# Mutating a minibinder against an ISAs1 family transposase

A tryptophan, with its broad indole ring, stands on a helix beside a short strand in our target, an ISAs1 family transposase from Micromonospora. The sequence shown may be just one domain of that protein.

Target: MPMLDTLDLAGAVITADALHTQREHARWLVEKKAGYVFVVKGNQKHLYRQVKALPWAKIPILDQTHDRGHGRHDIRRLQTVTCLGPLALDFPHASQALRIRRRRYNPATDRWSTITVYAITNLTAEQADPAELADWLRGHWSIEVLHHIRDTTYREDASRL

Starting binder, 63 residues: RHIIVRIKIRFEDDGEEIEMNIQMRMKSPRQLANLPRIIIFFLRSLGKRAKIISVEIEIEIED

Backbone model:
Amino acid sequence: MPMLDTLDLAGAVITADALHTQREHARWLVEKKAGYVFVVKGNQKHLYRQVKALPWAKIPILDQTHDRGHGRHDIRRLQTVTCLGPLALDFPHASQALRIRRRRYNPATDRWSTITVYAITNLTAEQADPAELADWLRGHWSIEVLHHIRDTTYREDASRL
Amino acid sequence: RHIIVRIKIRFEDDGEEIEMNIQMRMKSPRQLANLPRIIIFFLRSLGKRAKIISVEIEIEIED
């Protein structure tokens, strides 16, 4: 059956777990005119190193949200980088890289924890603003982060000094 | 208006139970016709040794 007869994903945005994010998924989704937002973790060592090495210290926080409930505080700060020229990534159609830093206050321990998540997207800055990107990742995070949230860093603020 | 599709695939690989989560935000109900091919595409990425336990699909309309 001809693929051109049945598939139209224009305007759709797909997020997926880092464990199963593959170049084939990116190519297929782009062929179907979809946007992707894929989380990047250390299992893709080369891509992860490239994304982590981007000049995040010079990038302003472009979106910030606060969530509160039952004494807990979640603060999410988003940065984006357009991946052009020397900042190009070795991944199909990658246009922007994202860094999301999530800080959570745990009143039971009186401690803050920090989770840093990296992601890539084929959406340009003109196609998706930072708030849209953060929103798309928020739903995906609630599922993925619950499985891996315990490995946090307490050094986020120190690294920004 | 957006349509949110959440797909949860649970499978066993090398004796370990693993959960894959996919979320899609779609602009049009017409795009739901693509779900079978999207699901099959992700299932095929698991390899032949994976034993599928369940596939759960949740569809939500968001204003």
């Amino acid at each position: 059956m001809p693929m051109l007869d049945t598939l139209d994903l224009a305007g759709a945005v797909i997020t997926a777990d880092a464990l199963h994010t593959q170049r084939e998924h990116a190519r297929w989704l782009v062929e179907k005119k979809a946007g992707y937002v894929f989380v990047v973790k250390g299992n893709q060592k080369h891509l992860y190193r490239q994304v982590k090495a981007l000049p995040w210290a010079k990038i302003p926080i472009l979106d910030q949200t606060h969530d509160r409930g039952h004494g807990r505080h979640d603060i999410r700060r988003l940065q984006t980088v357009t991946c052009l020229g020397p900042l190009a990534l070795d991944f199909p159609h990658a246009s922007q890289a994202l860094r999301i830093r999530r800080r959570r206050y745990n009143p039971a321990t009186d401690r803050w924890s920090t989770i840093t998540v990296y992601a890539i997207t084929n959406l340009t800055a003109e196609q998706a603003d930072p708030a849209e990107l953060a929103d798309w990742l928020r739903g995906h995070w609630s599922i993925e982060v619950l499985h891996h949230i315990r490995d946090t860093t307490y050094r986020e603020d120190a690294s920004r000094l | 208006r957006h349509i949110i599709v959440r797909i949860k695939i649970r499978f066993e690989d090398d004796g370990e139970e693993i959960e894959m989560n996919i979320q899609m935000r779609m602009k049009s109900p017409r795009q739901l016709a693509n779900l079978p091919r999207i699901i099959i595409f992700f299932l095929r990425s698991l390899g032949k040794r994976a034993k599928i336990i369940s596939v759960e699909i949740e569809i939500e309309i968001e204003d």

All structures and outcomes here come from a computer model, so they are plausible predictions that no experiment has checked. At each step a script mutates the best design so far, called the parent. The starting binder has no reliable placement on the target.

## Step 1: I38P + F41M

Binder residues I38 and F41 lie in its helix, with no dependable contacts yet. What do proline and methionine do there?

Result: Computed binding goes down, and the start remains the parent. The binder still finds no convincing position. Proline tends to break helices, but the two mutations cannot be judged separately.

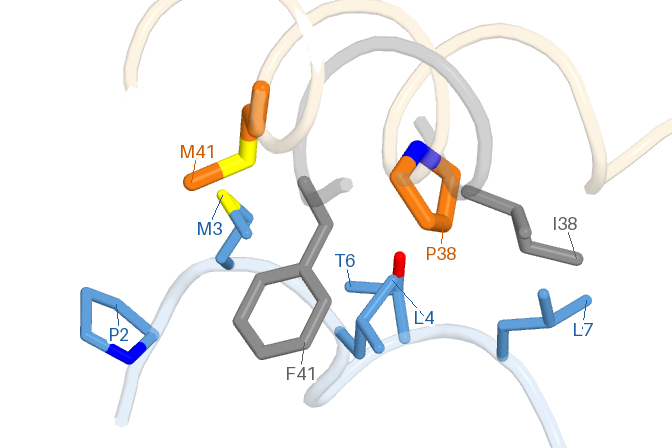
I38P + F41M near target M3, L4 and L7, with the old binder overlaid on the new pose, old side chains gray, new ones orange and target residues blue. The close-ups each come from a single predicted structure, whose polar contacts are dashed; some don't hold up in repeat predictions, and the text doesn't count them.

## Step 2: Q23N + I38V

Binder Q23, in the second strand, and I38 have no established partners. What if each loses one carbon?

Result: Computed binding goes up, giving a new parent with a definite pose. N23 pairs backbone to backbone with target T15 and also hydrogen-bonds to T15 and H140, while V38 rests against target W28. Shorter side chains may let strand and helix settle together, though either mutation could be responsible.

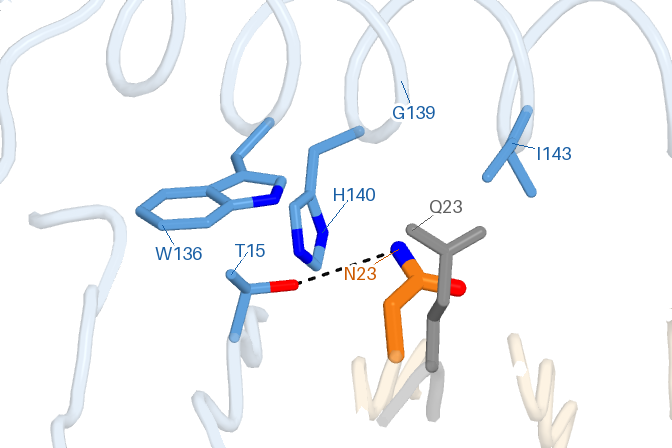
Q23N with target T15, W136 and H140.

## Step 3: K8N + F41I

Binder K8, in the first strand, has no lasting contact, while F41 lies against target E24, H25 and W28. Does trading away the lysine and the ring matter?

Result: The score is about level, so the parent stays. N8 finds no partner, and I41 still meets target H25 and W28, adding a backbone hydrogen bond to H25. Binder R25 loses its salt bridge to target D135. The ring at 41 seems dispensable.

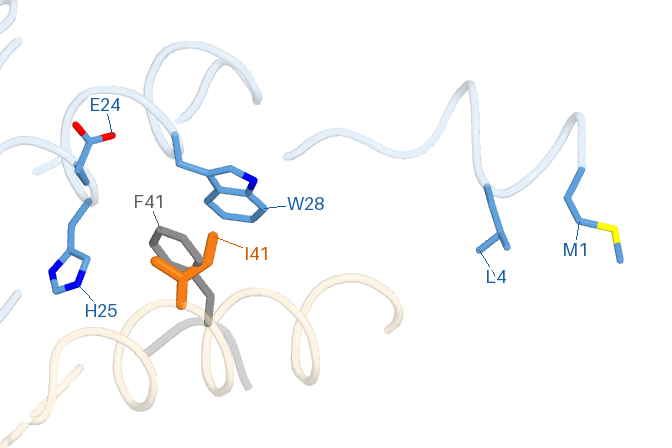
F41I with target E24, H25 and W28.

## Step 4: M24F + V38I

Binder M24 leans on target I14, and V38 on target W28. Is there room for more bulk at both?

Result: The variant is inferior by the score, and its placement becomes uncertain. Crowding is plausible, from the rigid ring, the restored isoleucine or both.

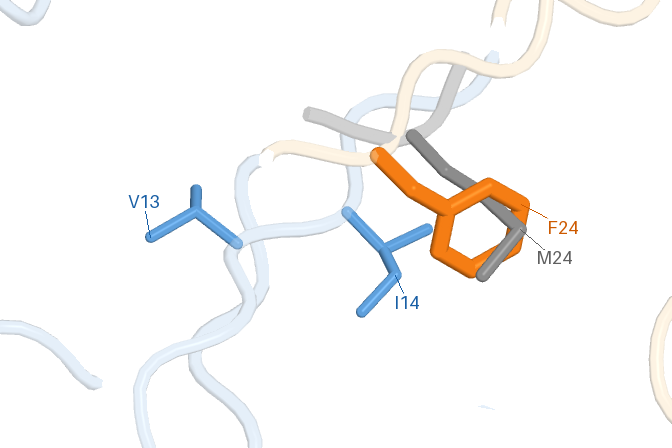
M24F with target V13 and I14.

## Step 5: E19D + N23R

In the binder's second strand, E19 touches target H148 and N23 bonds to target T15 and H140. How do a shorter acid and a long base fare?

Result: Computed binding goes down. D19 only grazes target L19. R23 keeps the backbone pairing but exchanges the other hydrogen bonds for one to the backbone of target W136. Arginine may overreach a spot that fits asparagine, although D19 could share the blame.

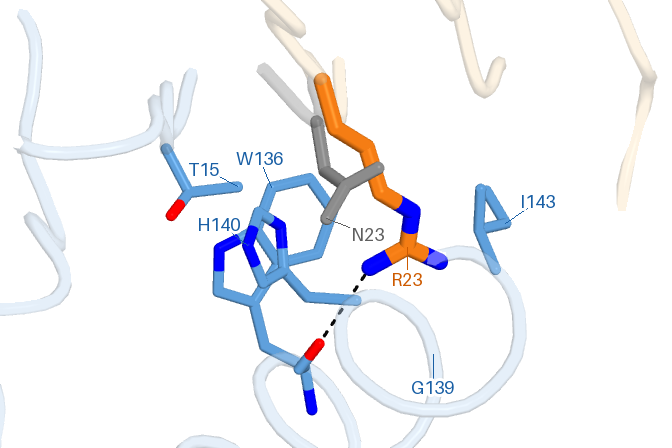
N23R with target T15, W136 and H140.

## Step 6: S45V

S45, in the binder's helix, hydrogen-bonds to target H25. What happens when valine takes its place?

Result: By the score, valine is inferior. It presses against target Q22, E24 and H25, but cannot make the serine's bond. A greasy side chain probably suits this polar patch poorly, despite touching more of it.

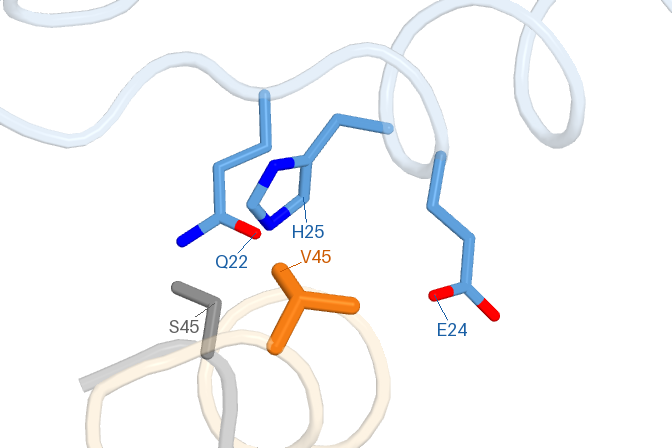
S45V with target Q22, E24 and H25.

## Step 7: R37N + V38F

Binder R37 contacts target L7, and its neighbor V38 contacts target W28. What follows from shrinking one and enlarging the other?

Result: Down goes computed binding. N37 touches target M3, and F38 reaches target I14, W28 and L29. Meanwhile binder N21 loses its backbone pairing with target D17, and binder R25 its salt bridge. The ring may wedge the strands apart, but it is not tested alone.

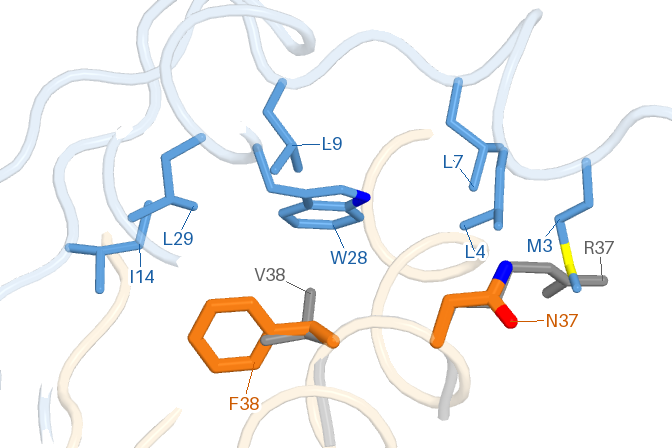
R37N + V38F with target M3, L7, I14, W28 and L29.

## Step 8: M24S

Binder M24 covers target I14. Can a small polar residue do that job?

Result: Computed binding goes down, and no trustworthy pose remains. Serine is probably too short and polar to cover isoleucine. With step 4 in mind, methionine may offer a useful mix of greasiness and flexibility.

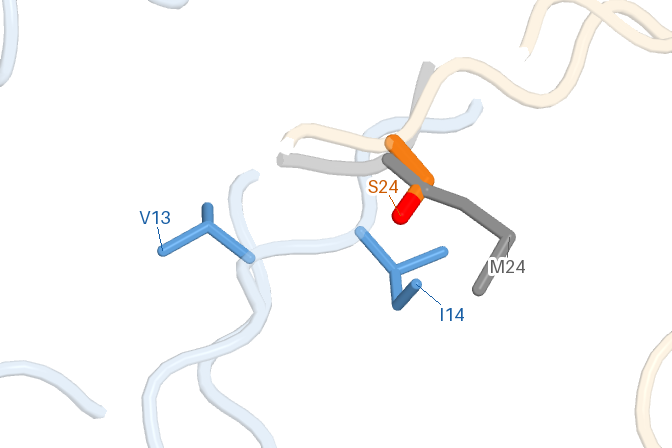
M24S with target V13 and I14.

## Step 9: S45M

Return to binder S45 and its bond to target H25. What about a long, flexible replacement?

Result: The design is far inferior by the score, and the model cannot place it reliably. Like valine, methionine removes the hydroxyl, and its length may be harder still to accommodate.

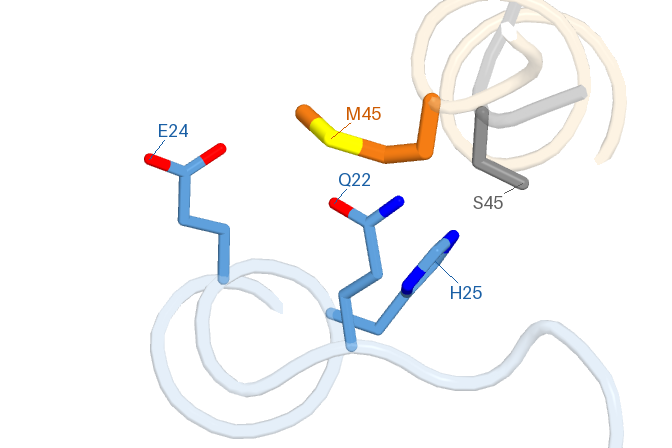
S45M with target Q22, E24 and H25.

## Step 10: R25I + F41K

Binder R25 pairs with the backbone of target V13, touches W136 and forms a salt bridge with D135. Binder F41 lies on target E24, H25 and W28. What if the strand gives up a charge and the helix gains one?

Result: Computed binding goes up, and both mutations enter the parent. I25 keeps the backbone pairing and nestles against target V13 and W136. K41 lies on target W28 and makes a backbone hydrogen bond to H25. Isoleucine favors strands, and lysine's long stem can rest on an indole, so either may outweigh the lost salt bridge.

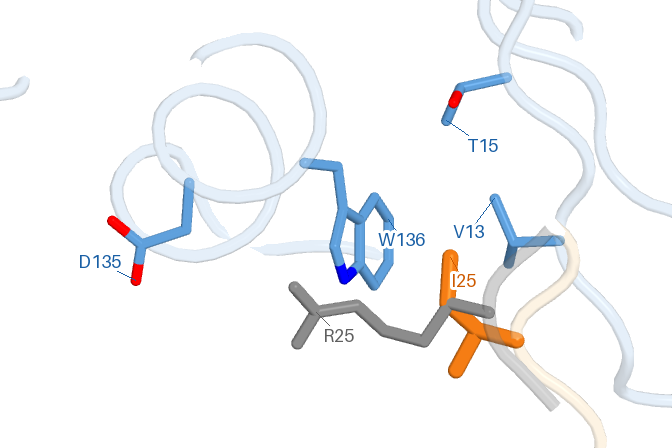
R25I with target V13, D135 and W136.

## Step 11: I22V + R37E

Binder I22 brushes target I14, T15 and A16. Binder R37 now touches target L4 and W28, close to the positive K32. What do a trim and a charge reversal bring?

Result: The pair is superior by the score and is carried forward. E37 stays on target W28 and forms a salt bridge with K32, while V22 makes only light contact. Binder F42 also reaches target I14. Turning repulsion into attraction is the likeliest explanation, though V22 may contribute.

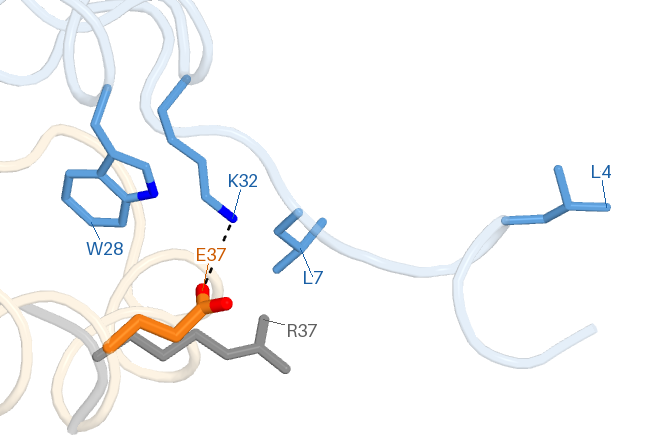
R37E with target W28 and K32.

## Step 12: K27P

K27, in the loop after the binder's second strand, touches target G11. How does proline behave here?

Result: Computed binding goes up, making this the parent. P27 fits against target G11 and A12, binder M26 also meets A12, and binder N23 gains a hydrogen bond to target H140. Proline may stiffen the loop in a shape that suits the target.

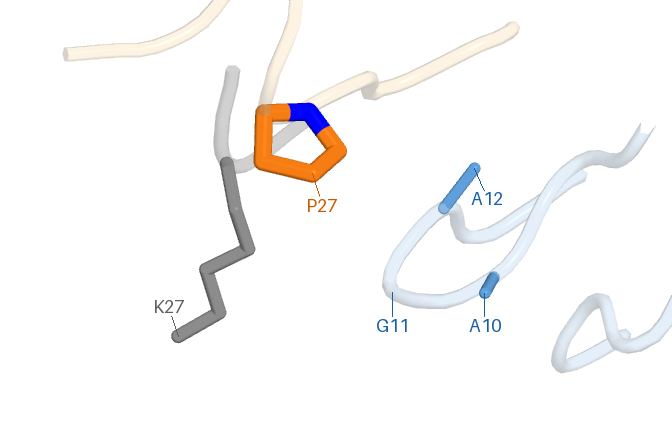
K27P with target A10, G11 and A12.

## Step 13: D13E + D63N

Neither D13, in the binder's first strand, nor its terminal D63 holds a steady contact. Will these conservative swaps register?

Result: Computed binding hardly moves, and the parent is kept. E13 just skims target H20 and N63 has no partner, as fits positions outside the main interface.

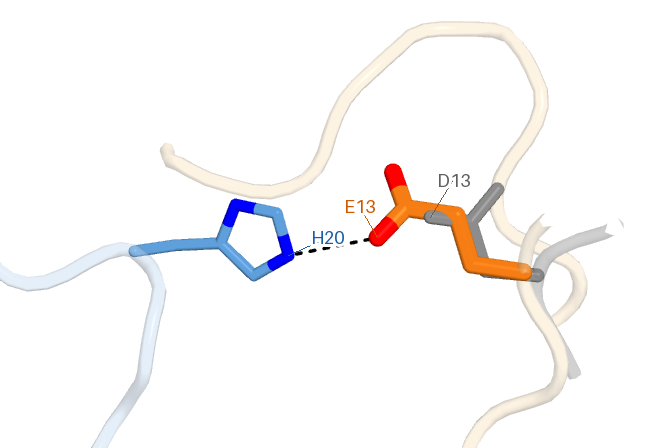
D13E with target H20.

## Step 14: K41F + R49Y

Binder K41 engages target H25 and W28, while R49, in a loop, has no regular partner. What do two aromatic rings do?

Result: Computed binding goes down sharply. F41 touches target H25 and W28 without the backbone hydrogen bond, and Y49 meets nothing consistently. Binder M26 lets go of target A12, and binder N34 of target K32. The ring at 41 may shift the helix, but Y49 could also matter.

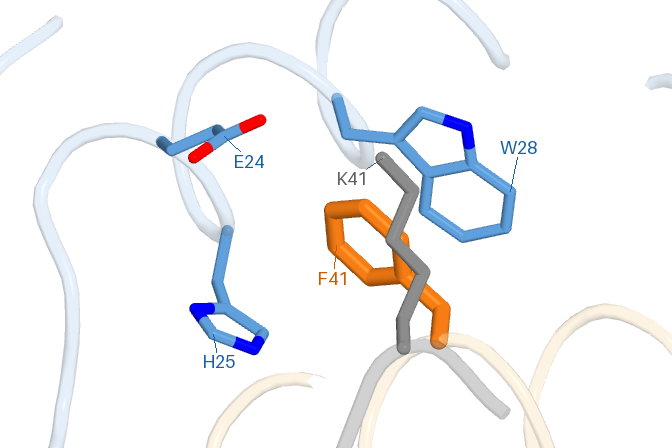
K41F with target E24, H25 and W28.

## Step 15: I40R + S45V

In the binder's helix, I40 has no stable contact, and S45 now only grazes target H20 and H25. How do arginine and valine fare in this parent?

Result: They are inferior by the score. R40 finds no partner, and V45 again presses on target Q22, E24 and H25. Binder N23, M26 and N34 each lose a contact. This agrees with step 6, although R40 may add to the cost.

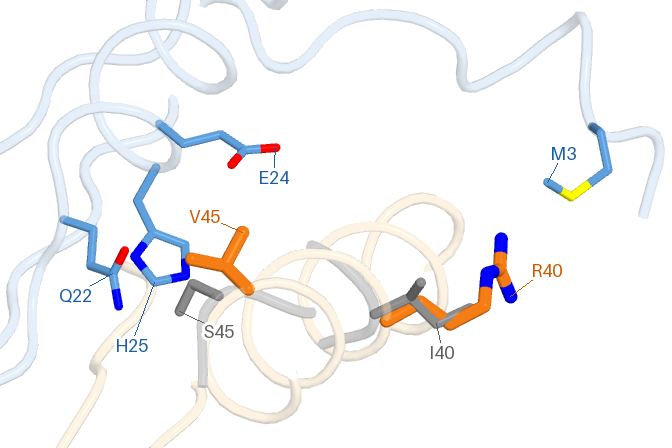
I40R + S45V near target Q22, E24 and H25, with the old binder overlaid on the new pose.

## Step 16: F11L

F11, in the binder's first strand, makes only glancing contact with target L19. Will leucine serve as well?

Result: Computed binding goes down a long way. The pose shifts, L11 has no steady partner, and binder contacts with target A12, K32 and H140 disappear. So light a touch does not explain the drop; perhaps F11 supports the binder's own fold.

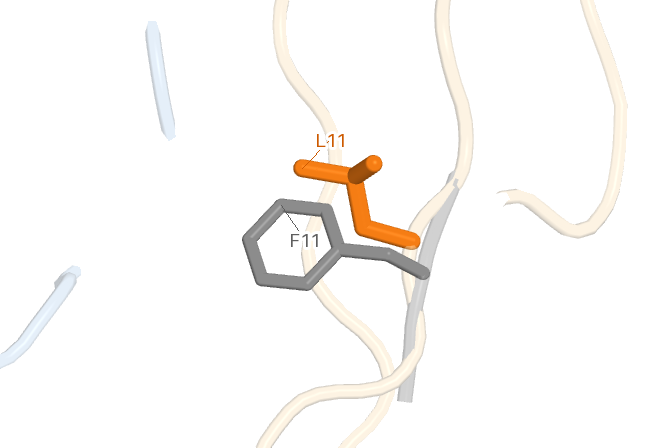
F11L, with the old binder overlaid on the new pose and no target residue near enough to draw.

## Step 17: M20A + K41F

Binder M20, in the second strand, skims target D17, and K41 meets target H25 and W28. What happens with alanine at one and phenylalanine at the other?

Result: The parent is superior by the score and stays. A20 brushes target D17 and L19, and F41 spreads over target E24, H25 and W28. Binder N21 loses a hydrogen bond to D17. Both returns to F41 cost the backbone bond to H25, which points toward lysine without isolating its effect.

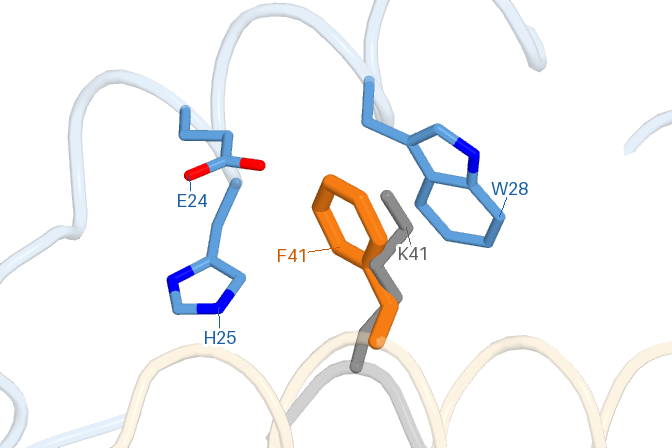
K41F with target E24, H25 and W28.

## Step 18: F11L + I25L

Binder F11 lightly touches target L19, while I25 pairs with target V13 and rests on W136. What if both become leucine?

Result: This variant is far inferior by the score. The pose moves, and L25 ends up against target R150, without the V13 pairing. F11L alone already causes a large drop, so we learn little about leucine at 25.

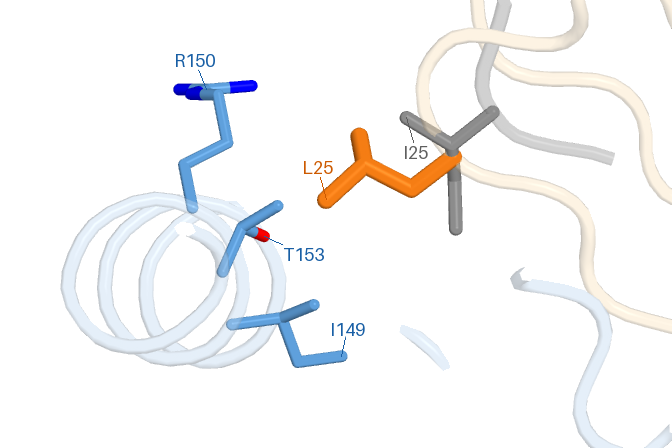
I25L near target I149, R150 and T153, with the old binder overlaid on the new pose.

## Step 19: I53L

I53, in the binder's third strand, has no persistent target contact. Does moving its branch point matter?

Result: Computed binding is essentially unchanged, and the parent stands. L53 also stays clear of the target and presumably fills the same role in the fold.

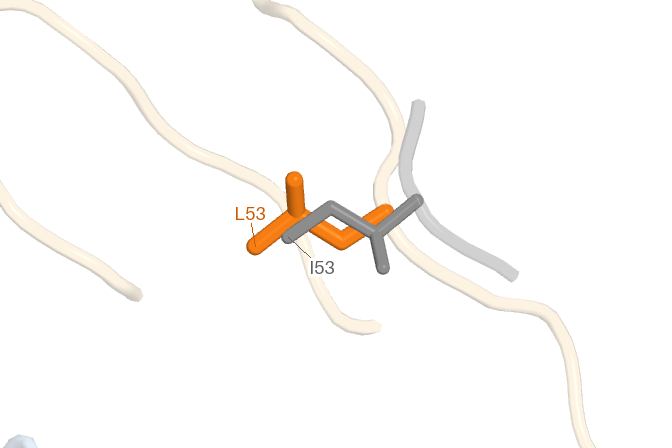
I53L, with no target residue near enough to draw.

## What this target wants

The best design is the parent from step 12, carrying I22V + Q23N + R25I + K27P + R37E + I38V + F41K. It is far superior to the start by the score, and its predicted interface is confident.

Final binder: RHIIVRIKIRFEDDGEEIEMNVNMIMPSPRQLANLPEVIIKFLRSLGKRAKIISVEIEIEIED

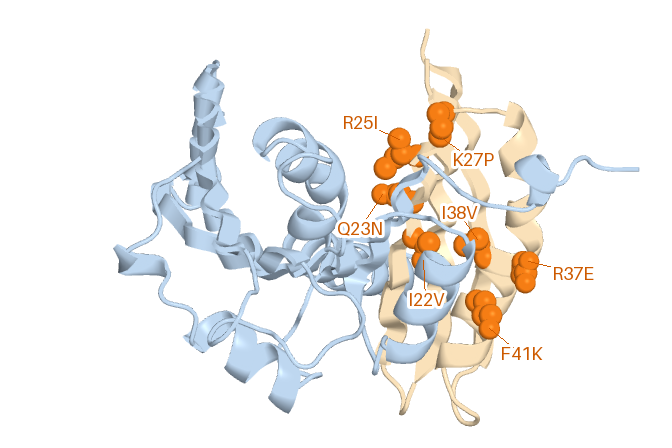
The final complex, with the target pale blue, the binder pale orange and side chains changed from the start as orange spheres.

The predictions favor a binder strand laid along the target's own, with binder N21, N23 and I25 pairing with the backbones of target D17, T15 and V13. Compact amides at 21 and 23 add hydrogen bonds to target D17, T15 and H140. Hydrophobic binder residues I18, M24 and I25 cover target L19, I14 and W136, while binder M26 and the loop's P27 close over target A12.

On the binder's helix, they favor surrounding target W28 with a small hydrophobic residue at 38, a lysine at 41 and a glutamate at 37 that also reaches target K32. Binder Q31 and N34 hydrogen-bond to the target's loop backbone at A10 and D8, and binder F42 rests on target A16 and H25. Several of these choices arrive in pairs, so their separate worth is uncertain.

The clearest predicted penalties come from serine at binder position 24, valine or methionine in place of the small polar S45, and leucine in place of F11, even though that ring hardly meets the target. On weaker evidence from paired mutations, the predictions also favor avoiding arginine at 23 and 37, extra bulk at 38, and aromatic rings at 24 and 41.